Editing a minibinder against Spt5

The target is transcription elongation factor Spt5 from Thermoprotei.

Target sequence: MESSSESGGTGTKRVRALPKYVILRTTAGQEVNVALMLEASSQALKSKGIYSIIVPPEIKGYIIIETEGLHIVHRVARDIKHVKGKAMGSLRPDEVERLIKVKPPIEELRPGDIVEIISGPFKGLKASVISVDTQKNLVTLNILEASFKMEATIPADNVRLYKRR

Starting binder, our first baseline: MIVRFRDLDDELLGEEEIPDDDPGILAAVRRFRQSVEPEFPFVIFPAERDEDGDVHFRVFLANGRFRRRR

Backbone model:
Amino acid sequence: MESSSESGGTGTKRVRALPKYVILRTTAGQEVNVALMLEASSQALKSKGIYSIIVPPEIKGYIIIETEGLHIVHRVARDIKHVKGKAMGSLRPDEVERLIKVKPPIEELRPGDIVEIISGPFKGLKASVISVDTQKNLVTLNILEASFKMEATIPADNVRLYKRR
Amino acid sequence: MIVRFRDLDDELLGEEEIPDDDPGILAAVRRFRQSVEPEFPFVIFPAERDEDGDVHFRVFLANGRFRRRR
């Protein structure tokens, strides 16, 4: 084993320098309770190495934990009800930002842009931007995947840029 | 844009102006955490965007007082 790069074996990098974002599965509807119990458990155990606990709004049954390592999360979560298994994964920061629903500002959209609708009844469809109302945070779209001309005005937060025309 | 951090009672705890580029928002969260120097993890609830495009995080800390410096 090439131990010269990182001899700890607890991940890919030295502790402290690059914490990881991991996913902990919970009973749906108990995400906030589990997050608060994790904080309390970390305090009671005087455990170090958990920095933040993020409750994503759109995903039931999961929370995200910024930590130095999975073993720390497993120790802190051991006796907490509604935890469903071991913490898993290693999310990149950009993946975490998408999960917490921080959208780019509406001014990045322009007429003619192709967007993907990411929320609401048109979720998954592609559309072209007809106009942008930055004051009301609304975008008027031509739905490209309809068999007839269909225009919809929806919140700009419900789309993401797919292709700049 | 401005990233704002509020407690569960909606009290403003801090704010920071950042470039609009992705993924600077998690970096702002980490800088805010460092500025309050908590011993233990703080819980971050979902961000909201307001009408001006600024971001609001709600946060909770055990021993719960963001520094009582008003």
């Amino acid at each position: 084993m090439e131990s010269s790069s990182e001899s700890g074996g607890t991940g890919t990098k030295r502790v402290r320098a690059l914490p990881k974002y991991v996913i902990l599965r919970t009973t749906a509807g108990q995400e906030v309770n589990v997050a608060l119990m994790l904080e309390a458990s970390s305090q009671a155990l005087k455990s170090k190495g958990i920095y933040s606990i993020i409750v994503p709004p759109e995903i039931k049954g999961y929370i995200i934990i910024e930590t130095e390592g999975l073993h720390i999360v497993h120790r802190v979560a051991r006796d907490i009800k509604h935890v469903k298994g071991k913490a898993m994964g290693s999310l990149r920061p950009d993946e975490v930002e998408r999960l917490i629903k921080v959208k780019p500002p509406i001014e990045e959209l322009r007429p003619g842009d192709i967007v993907e609708i990411i929320s609401g009844p048109f979720k998954g469809l592609k559309a072209s931007v007809i106009s942008v109302d930055t004051q009301k945070n609304l975008v008027t779209l031509n739905i490209l995947e309809a068999s007839f001309k269909m225009e919809a005005t929806i919140p700009a937060d419900n789309v993401r840029l797919y292709k700049r025309r | 844009m401005i990233v704002r951090f509020r407690d569960l009672d909606d009290e403003l705890l801090g704010e920071e102006e950042i470039p609009d580029d992705d993924p600077g928002i998690l970096a702002a969260v980490r800088r805010f955490r460092q500025s309050v120097e908590p011993e233990f993890p703080f819980v971050i609830f979902p961000a909201e965007r307001d009408e001006d495009g600024d971001v609001h995080f709600r946060v909770f800390l055990a021993n719960g007082r963001f520094r009582r410096r008003r």

Every structure and binding effect described here comes from computation rather than experiment.

Is the mutant with binder edits Leu26Phe and Arg49Met predicted to bind more strongly? Result: No, it appears comparable. In the binder's first helix, Phe26 keeps leucine's contacts with the target's Tyr21, Pro93, Val96 and Glu97 and adds Ile54 and Ile100. Met49, like arginine, rests against target Val102. Binder Arg30 loses its salt bridge to target Glu66, perhaps offsetting any gain. The baseline stays.

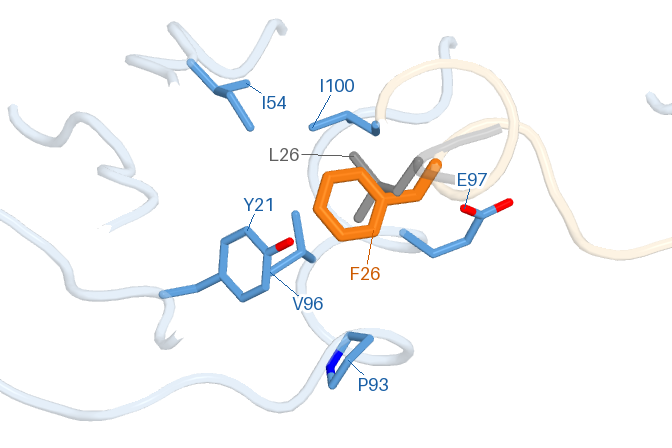
Leu26Phe beside target Tyr21, Pro93, Val96 and Ile100, with the old side chain gray, the new one orange and target residues blue. These views use one predicted model apiece and draw its polar contacts as dashes; the text goes by what most predictions agree on, which may be fewer bonds.

Does Leu26Ile with Arg33Ile improve affinity? Result: No, predicted affinity drops. Leu26 sat in a largely hydrophobic patch, while Arg33, on the same helix, lay against target Tyr51 and hydrogen-bonded to its backbone. Isoleucine's side chain cannot make that bond, but the mutant has no reliable pose to show which edit matters.

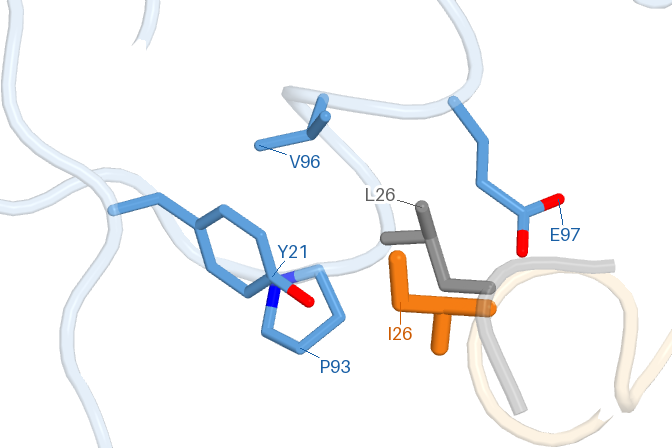
Leu26Ile, overlaid on the earlier pose, near target Tyr21, Pro93, Val96 and Glu97.

Is Arg30Val with Arg33Val affinity-enhancing, affinity-reducing or neutral? Result: Affinity-reducing, by prediction. The mutant's placement is uncertain, but short, uncharged valines can supply neither Arg30's salt bridge to target Glu66 nor Arg33's bond to target Tyr51, a plausible cause.

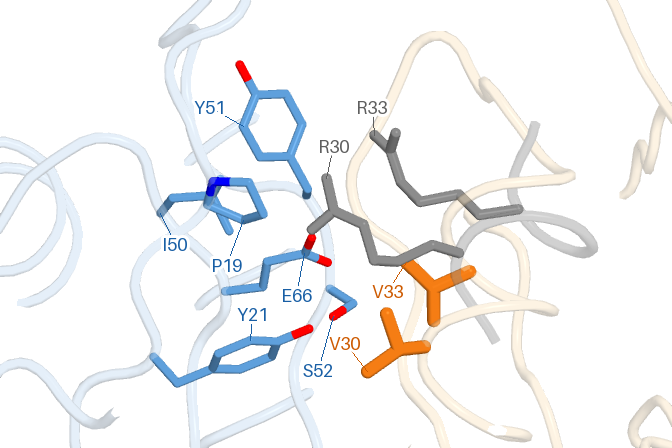
Arg30Val and Arg33Val near target Pro19, Tyr51 and Glu66.

How do Pro41Val and Arg49Tyr affect binding strength? Result: Predicted strength is about the same. In its loop, Val41 keeps proline's contacts with target Glu39, Ile50 and Ile53 but loses Ser42. Tyr49, on a strand, adds target Lys101 to Val102. Both positions seem tolerant, and the baseline stands.

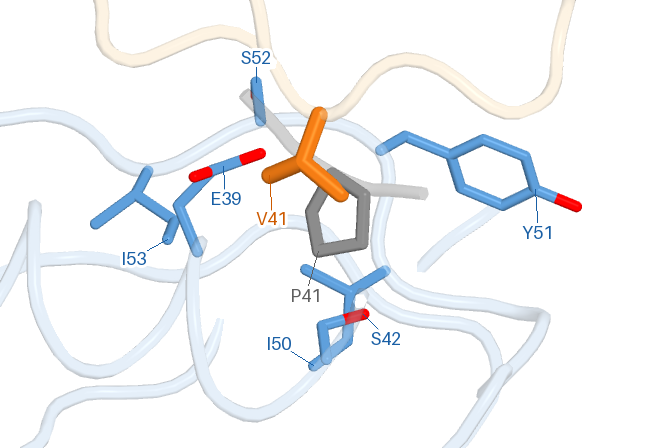
Pro41Val among target Glu39, Ser42, Ile50 and Ile53.

Is the Leu26Trp and Val43Tyr mutant predicted to bind more strongly? Result: No, it appears to bind more weakly. Val43, on the binder's third strand, fitted against target Ala35, Glu39 and Ile53. Either large ring might crowd its site, though no dependable pose confirms this.

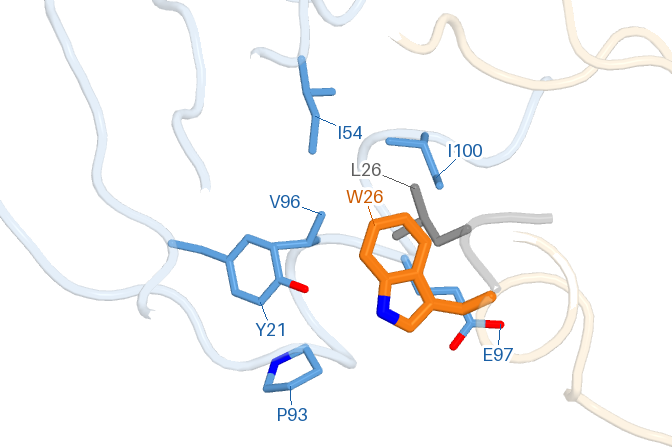
Leu26Trp near target Tyr21, Ile54, Val96 and Ile100.

Does Arg33Leu with Asn63Phe improve affinity? Result: No, computed affinity falls. The loop residue Asn63 only grazed target Gln43, and the mutant cannot be placed with confidence. Losing Arg33 is the recurring suspect, although it has never been changed alone.

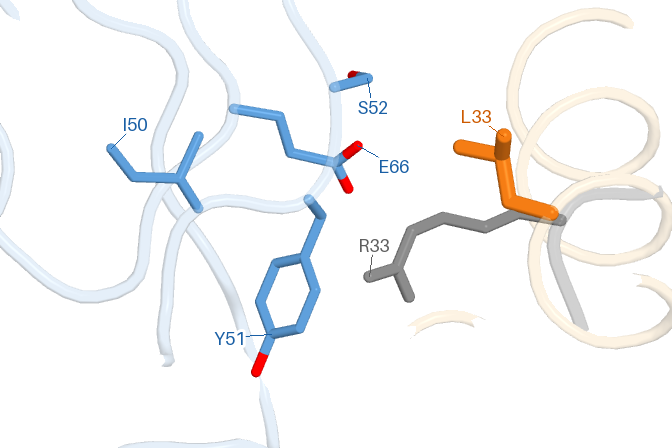
Arg33Leu, overlaid on the earlier pose, near target Tyr51 and Glu66.

How should we classify Pro23Glu with Ala62Arg? Result: Affinity-enhancing in the model, and this becomes the baseline. Ala62, in a loop, touched target Glu39 and bonded to it through the backbone. Arg62 instead forms a salt bridge with that acid and a hydrogen bond to target Gln43. Glu23 turns proline's faint contact with target Glu97 into a backbone hydrogen bond. The pose also shifts, and binder Asp22 pairs with target Lys101, so the credit cannot be divided.

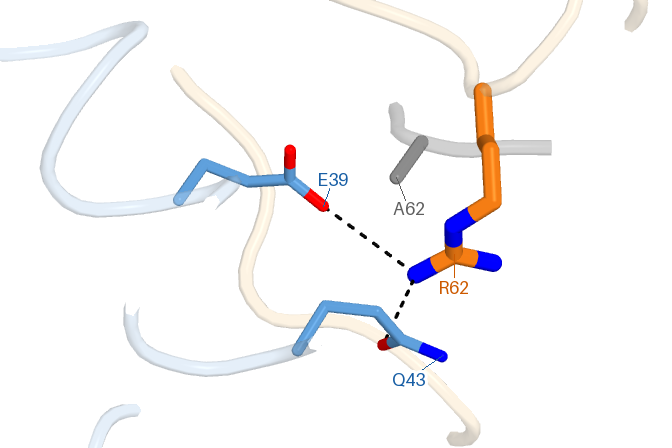
Ala62Arg with target Glu39 and Gln43.

What is the impact of Ala47Ser and Phe60Tyr? Result: Modelled binding strength holds steady, so neither is kept. Ser47, like alanine, just brushes target Val102 from a loop. On the fifth strand, Tyr60 covers target Leu36 and Glu39 as phenylalanine did, with no evident gain from its hydroxyl.

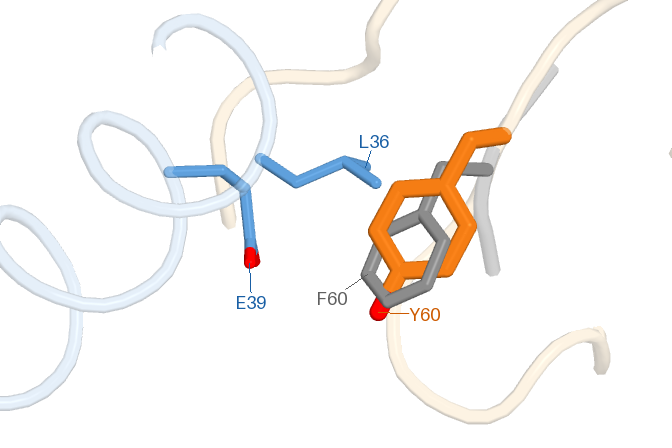
Phe60Tyr beside target Leu36 and Glu39.

Is the Leu26Ala and Arg33Ile mutant predicted to bind more strongly? Result: No, it appears to bind far more weakly. Alanine would leave much of Leu26's hydrophobic patch uncovered, and isoleucine cannot replace the salt bridge that Arg33 makes with target Glu66 in this baseline. Both explanations are inferences, as no trustworthy pose emerges.

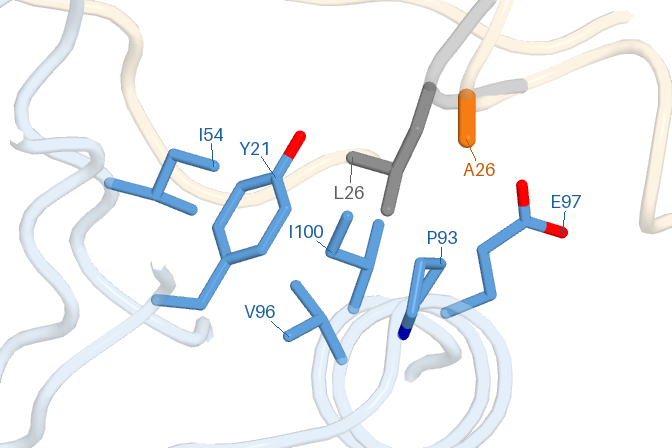
Leu26Ala, overlaid on the earlier pose, near target Tyr21, Pro93, Val96 and Ile100.

Does Ala47Gly with Phe60Ser improve affinity? Result: No, predicted affinity drops sharply, and the binding mode is unresolved. Serine is probably too small to cover target Leu36 as Phe60 did. Glycine may also loosen the loop near target Val102.

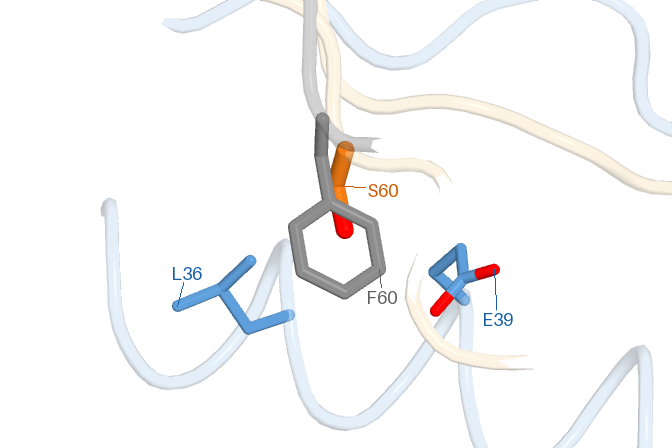
Phe60Ser near target Leu36 and Glu39.

Is Phe40Gly with Phe42Val enhancing, reducing or neutral? Result: Strongly affinity-enhancing, by prediction, and both edits carry forward. Position 40, in a loop, hardly meets the target before or after. Phe42 paired its backbone with target Ile53, and Val42 pairs with Tyr51 too. Binder Val43 and Ile44 gain contacts with target Glu39 and Ile54, respectively. Valine favors strands and glycine allows tight turns, so the strand may settle better, though these contacts only partly explain so large a gain.

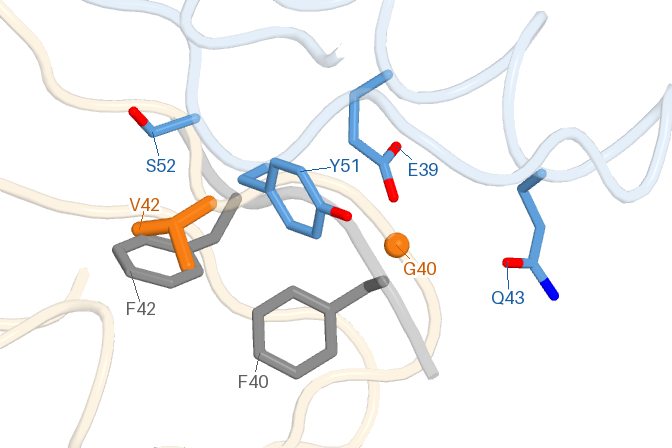
Phe40Gly and Phe42Val near target Glu39, Gln43, Tyr51 and Ser52.

How do Arg30Ala and Glu48Ala affect binding strength? Result: Predicted strength decreases. In this baseline Arg30 lies against target Tyr21 and hydrogen-bonds to it, whereas alanine makes no lasting contact. Position 48 only skims target Val102 either way, making the lost arginine the likelier cause.

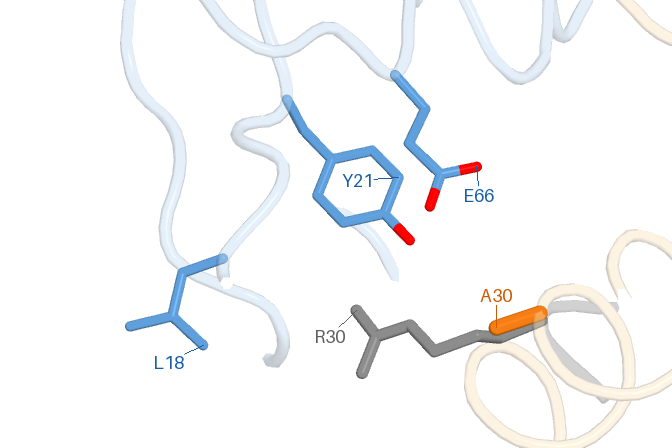
Arg30Ala near target Leu18, Tyr21 and Glu66.

Is the Ala47Pro and Val55Ile mutant predicted to bind more strongly? Result: Yes, it appears to, and it becomes the baseline. Pro47 nestles against target Pro57 and Val102, which alanine scarcely reached, and may stiffen its loop. Ile55 loses valine's marginal contact with target Val102. Binder Arg33 trades target Glu66 for the Tyr51 backbone. Proline looks the likelier contributor, though it is not tested alone.

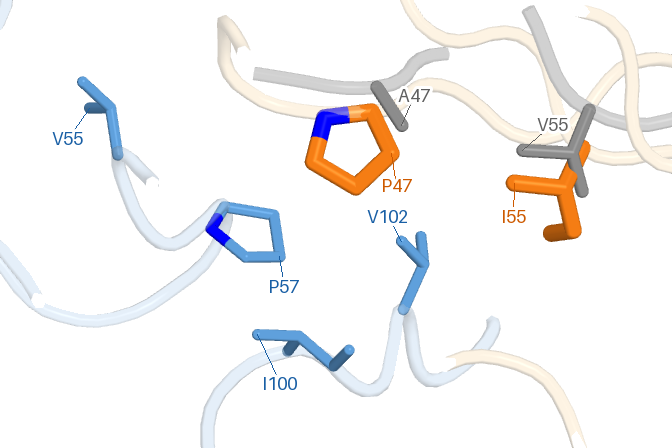
Ala47Pro and Val55Ile near target Val55, Pro57, Ile100 and Val102.

Does Phe45Tyr with Phe60Arg improve affinity? Result: No, computed affinity is steady, and the baseline remains. Tyr45 preserves the loop's contact with target Val32. Arg60 still reaches target Leu36 and forms a salt bridge with Glu39, which may compensate for losing the ring.

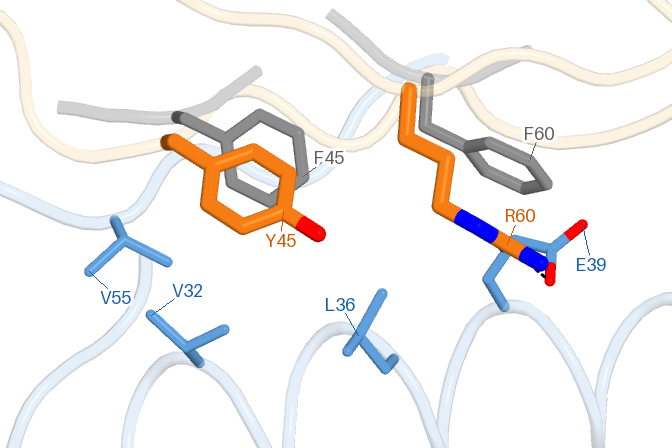
Phe45Tyr and Phe60Arg near target Val32, Leu36 and Glu39.

How should we classify Gln34Glu with Arg62Ala? Result: Affinity-reducing in the model. Position 34, in the helix, has no persistent target contact in either form. Ala62 gives up the salt bridge to target Glu39 and most contact with Gln43. This supports a role for Arg62 in the earlier gain, although Glu34's added charge could also matter.

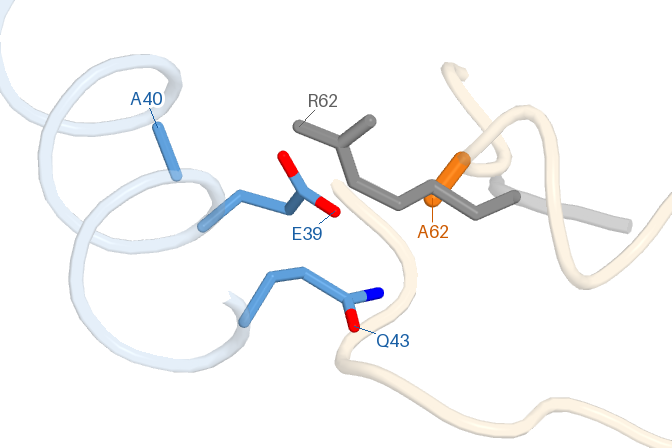
Arg62Ala near target Glu39, Ala40 and Gln43.

What is the impact of Glu51Gln and Arg70Lys? Result: Predicted strength is essentially unchanged, and neither is adopted. Neutral Gln51 loses the loop's salt bridge to target Arg110, suggesting that this pairing contributes little. The binder's last residue makes no stable target contact as arginine or lysine.

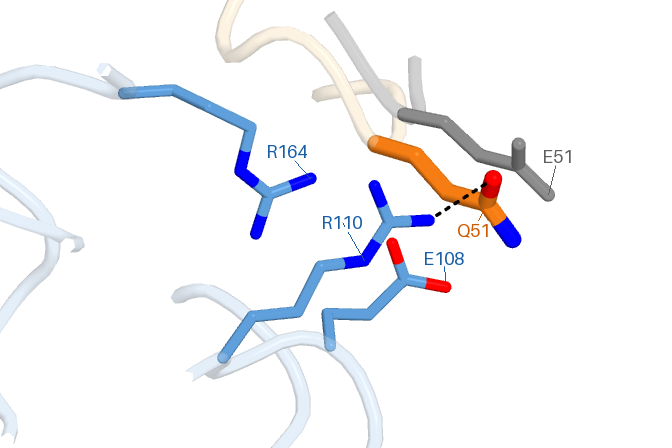
Glu51Gln near target Glu108, Arg110 and Arg164.

Is the Phe45Tyr and Arg49Met mutant predicted to bind more strongly? Result: No, it appears comparable, leaving the baseline in place. Tyr45 again meets target Val32. Met49 keeps contact with target Val102 but exchanges arginine's hydrogen bond to that backbone for contact with Pro104, apparently an even trade.

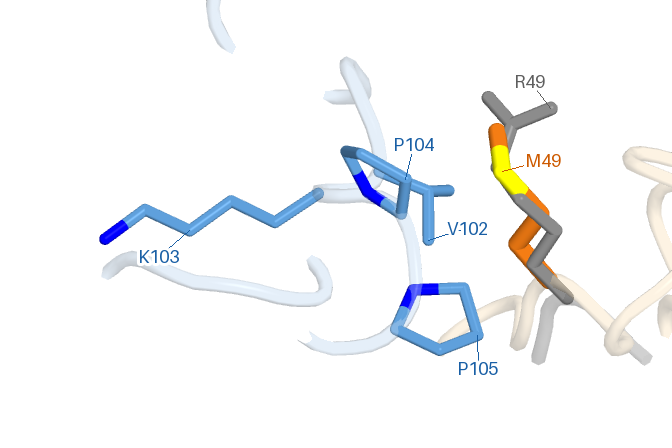
Arg49Met beside target Val102 and Pro104.

Does Ala27Asp with Phe45Tyr improve affinity? Result: No, modelled affinity stays level, so both are set aside. In the helix, Asp27 loses alanine's slight contact with target Glu97. Tyr45 sits against target Val32, where the ring seems to suffice with or without a hydroxyl.

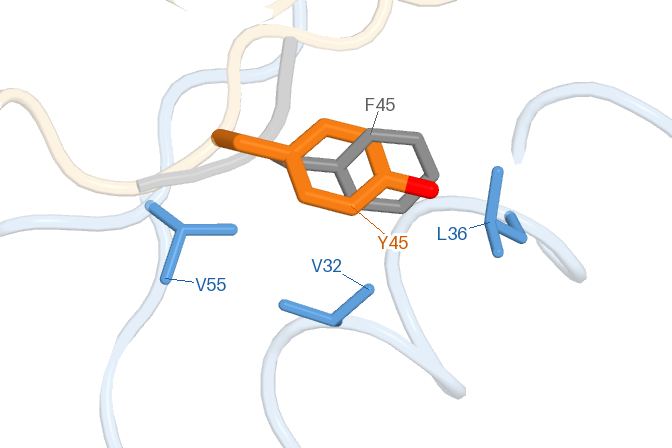
Phe45Tyr near target Val32, Leu36 and Val55.

Is Asp20Ser with Phe60Arg enhancing, reducing or neutral? Result: Neutral, by prediction, so the baseline holds. Neither loop residue at 20 engages the target consistently. Arg60 bridges to target Glu39 but here loses Leu36, suggesting that a charge pair can stand in for hydrophobic cover.

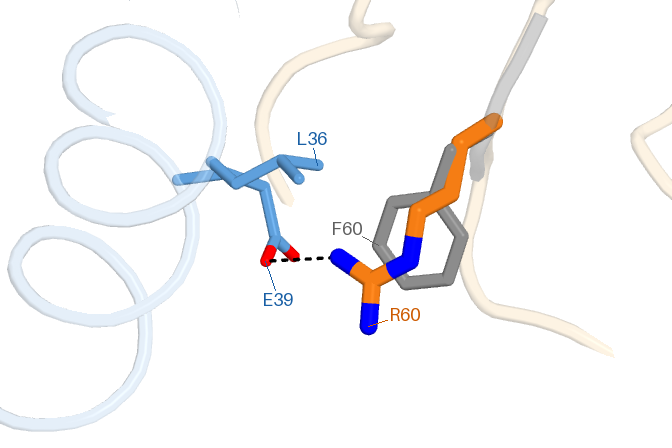
Phe60Arg near target Leu36 and Glu39.

The best design carries Pro23Glu, Phe40Gly, Phe42Val, Ala47Pro, Val55Ile and Ala62Arg. It has a confidently modelled interface and is predicted to bind far more strongly than the starting binder.

Final sequence: MIVRFRDLDDELLGEEEIPDDDEGILAAVRRFRQSVEPEGPVVIFPPERDEDGDIHFRVFLRNGRFRRRR

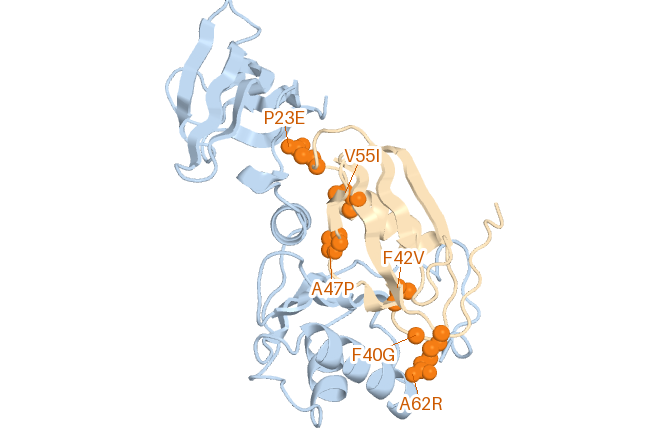
The final complex, with the target pale blue, the binder pale orange and side chains that differ from the start as orange spheres.

So what does Spt5 want? The predictions favor a binder strand whose Val42 and Ile44 pair their backbones with target Tyr51, Ile53 and Val55, preceded by Gly40 and followed by Pro47 against target Pro57 and Val102. They favor leucine or phenylalanine at binder position 26 for the patch around target Tyr21 and Val96, and an aromatic ring at 45 for target Val32. Binder position 60 accepts an aromatic ring or arginine beside target Leu36 and Glu39.

Arginine is favored at binder positions 30 and 33, facing target Tyr21, Glu66 and Tyr51, and at 62, facing target Glu39. Binder positions 41, 49 and 51 tolerate the alternatives tried. The predictions argue against swapping those three arginines for aliphatic residues, putting tiny side chains at 26 or 60, or combining bulky rings at 26 and 43, though each warning rests on edits made in pairs.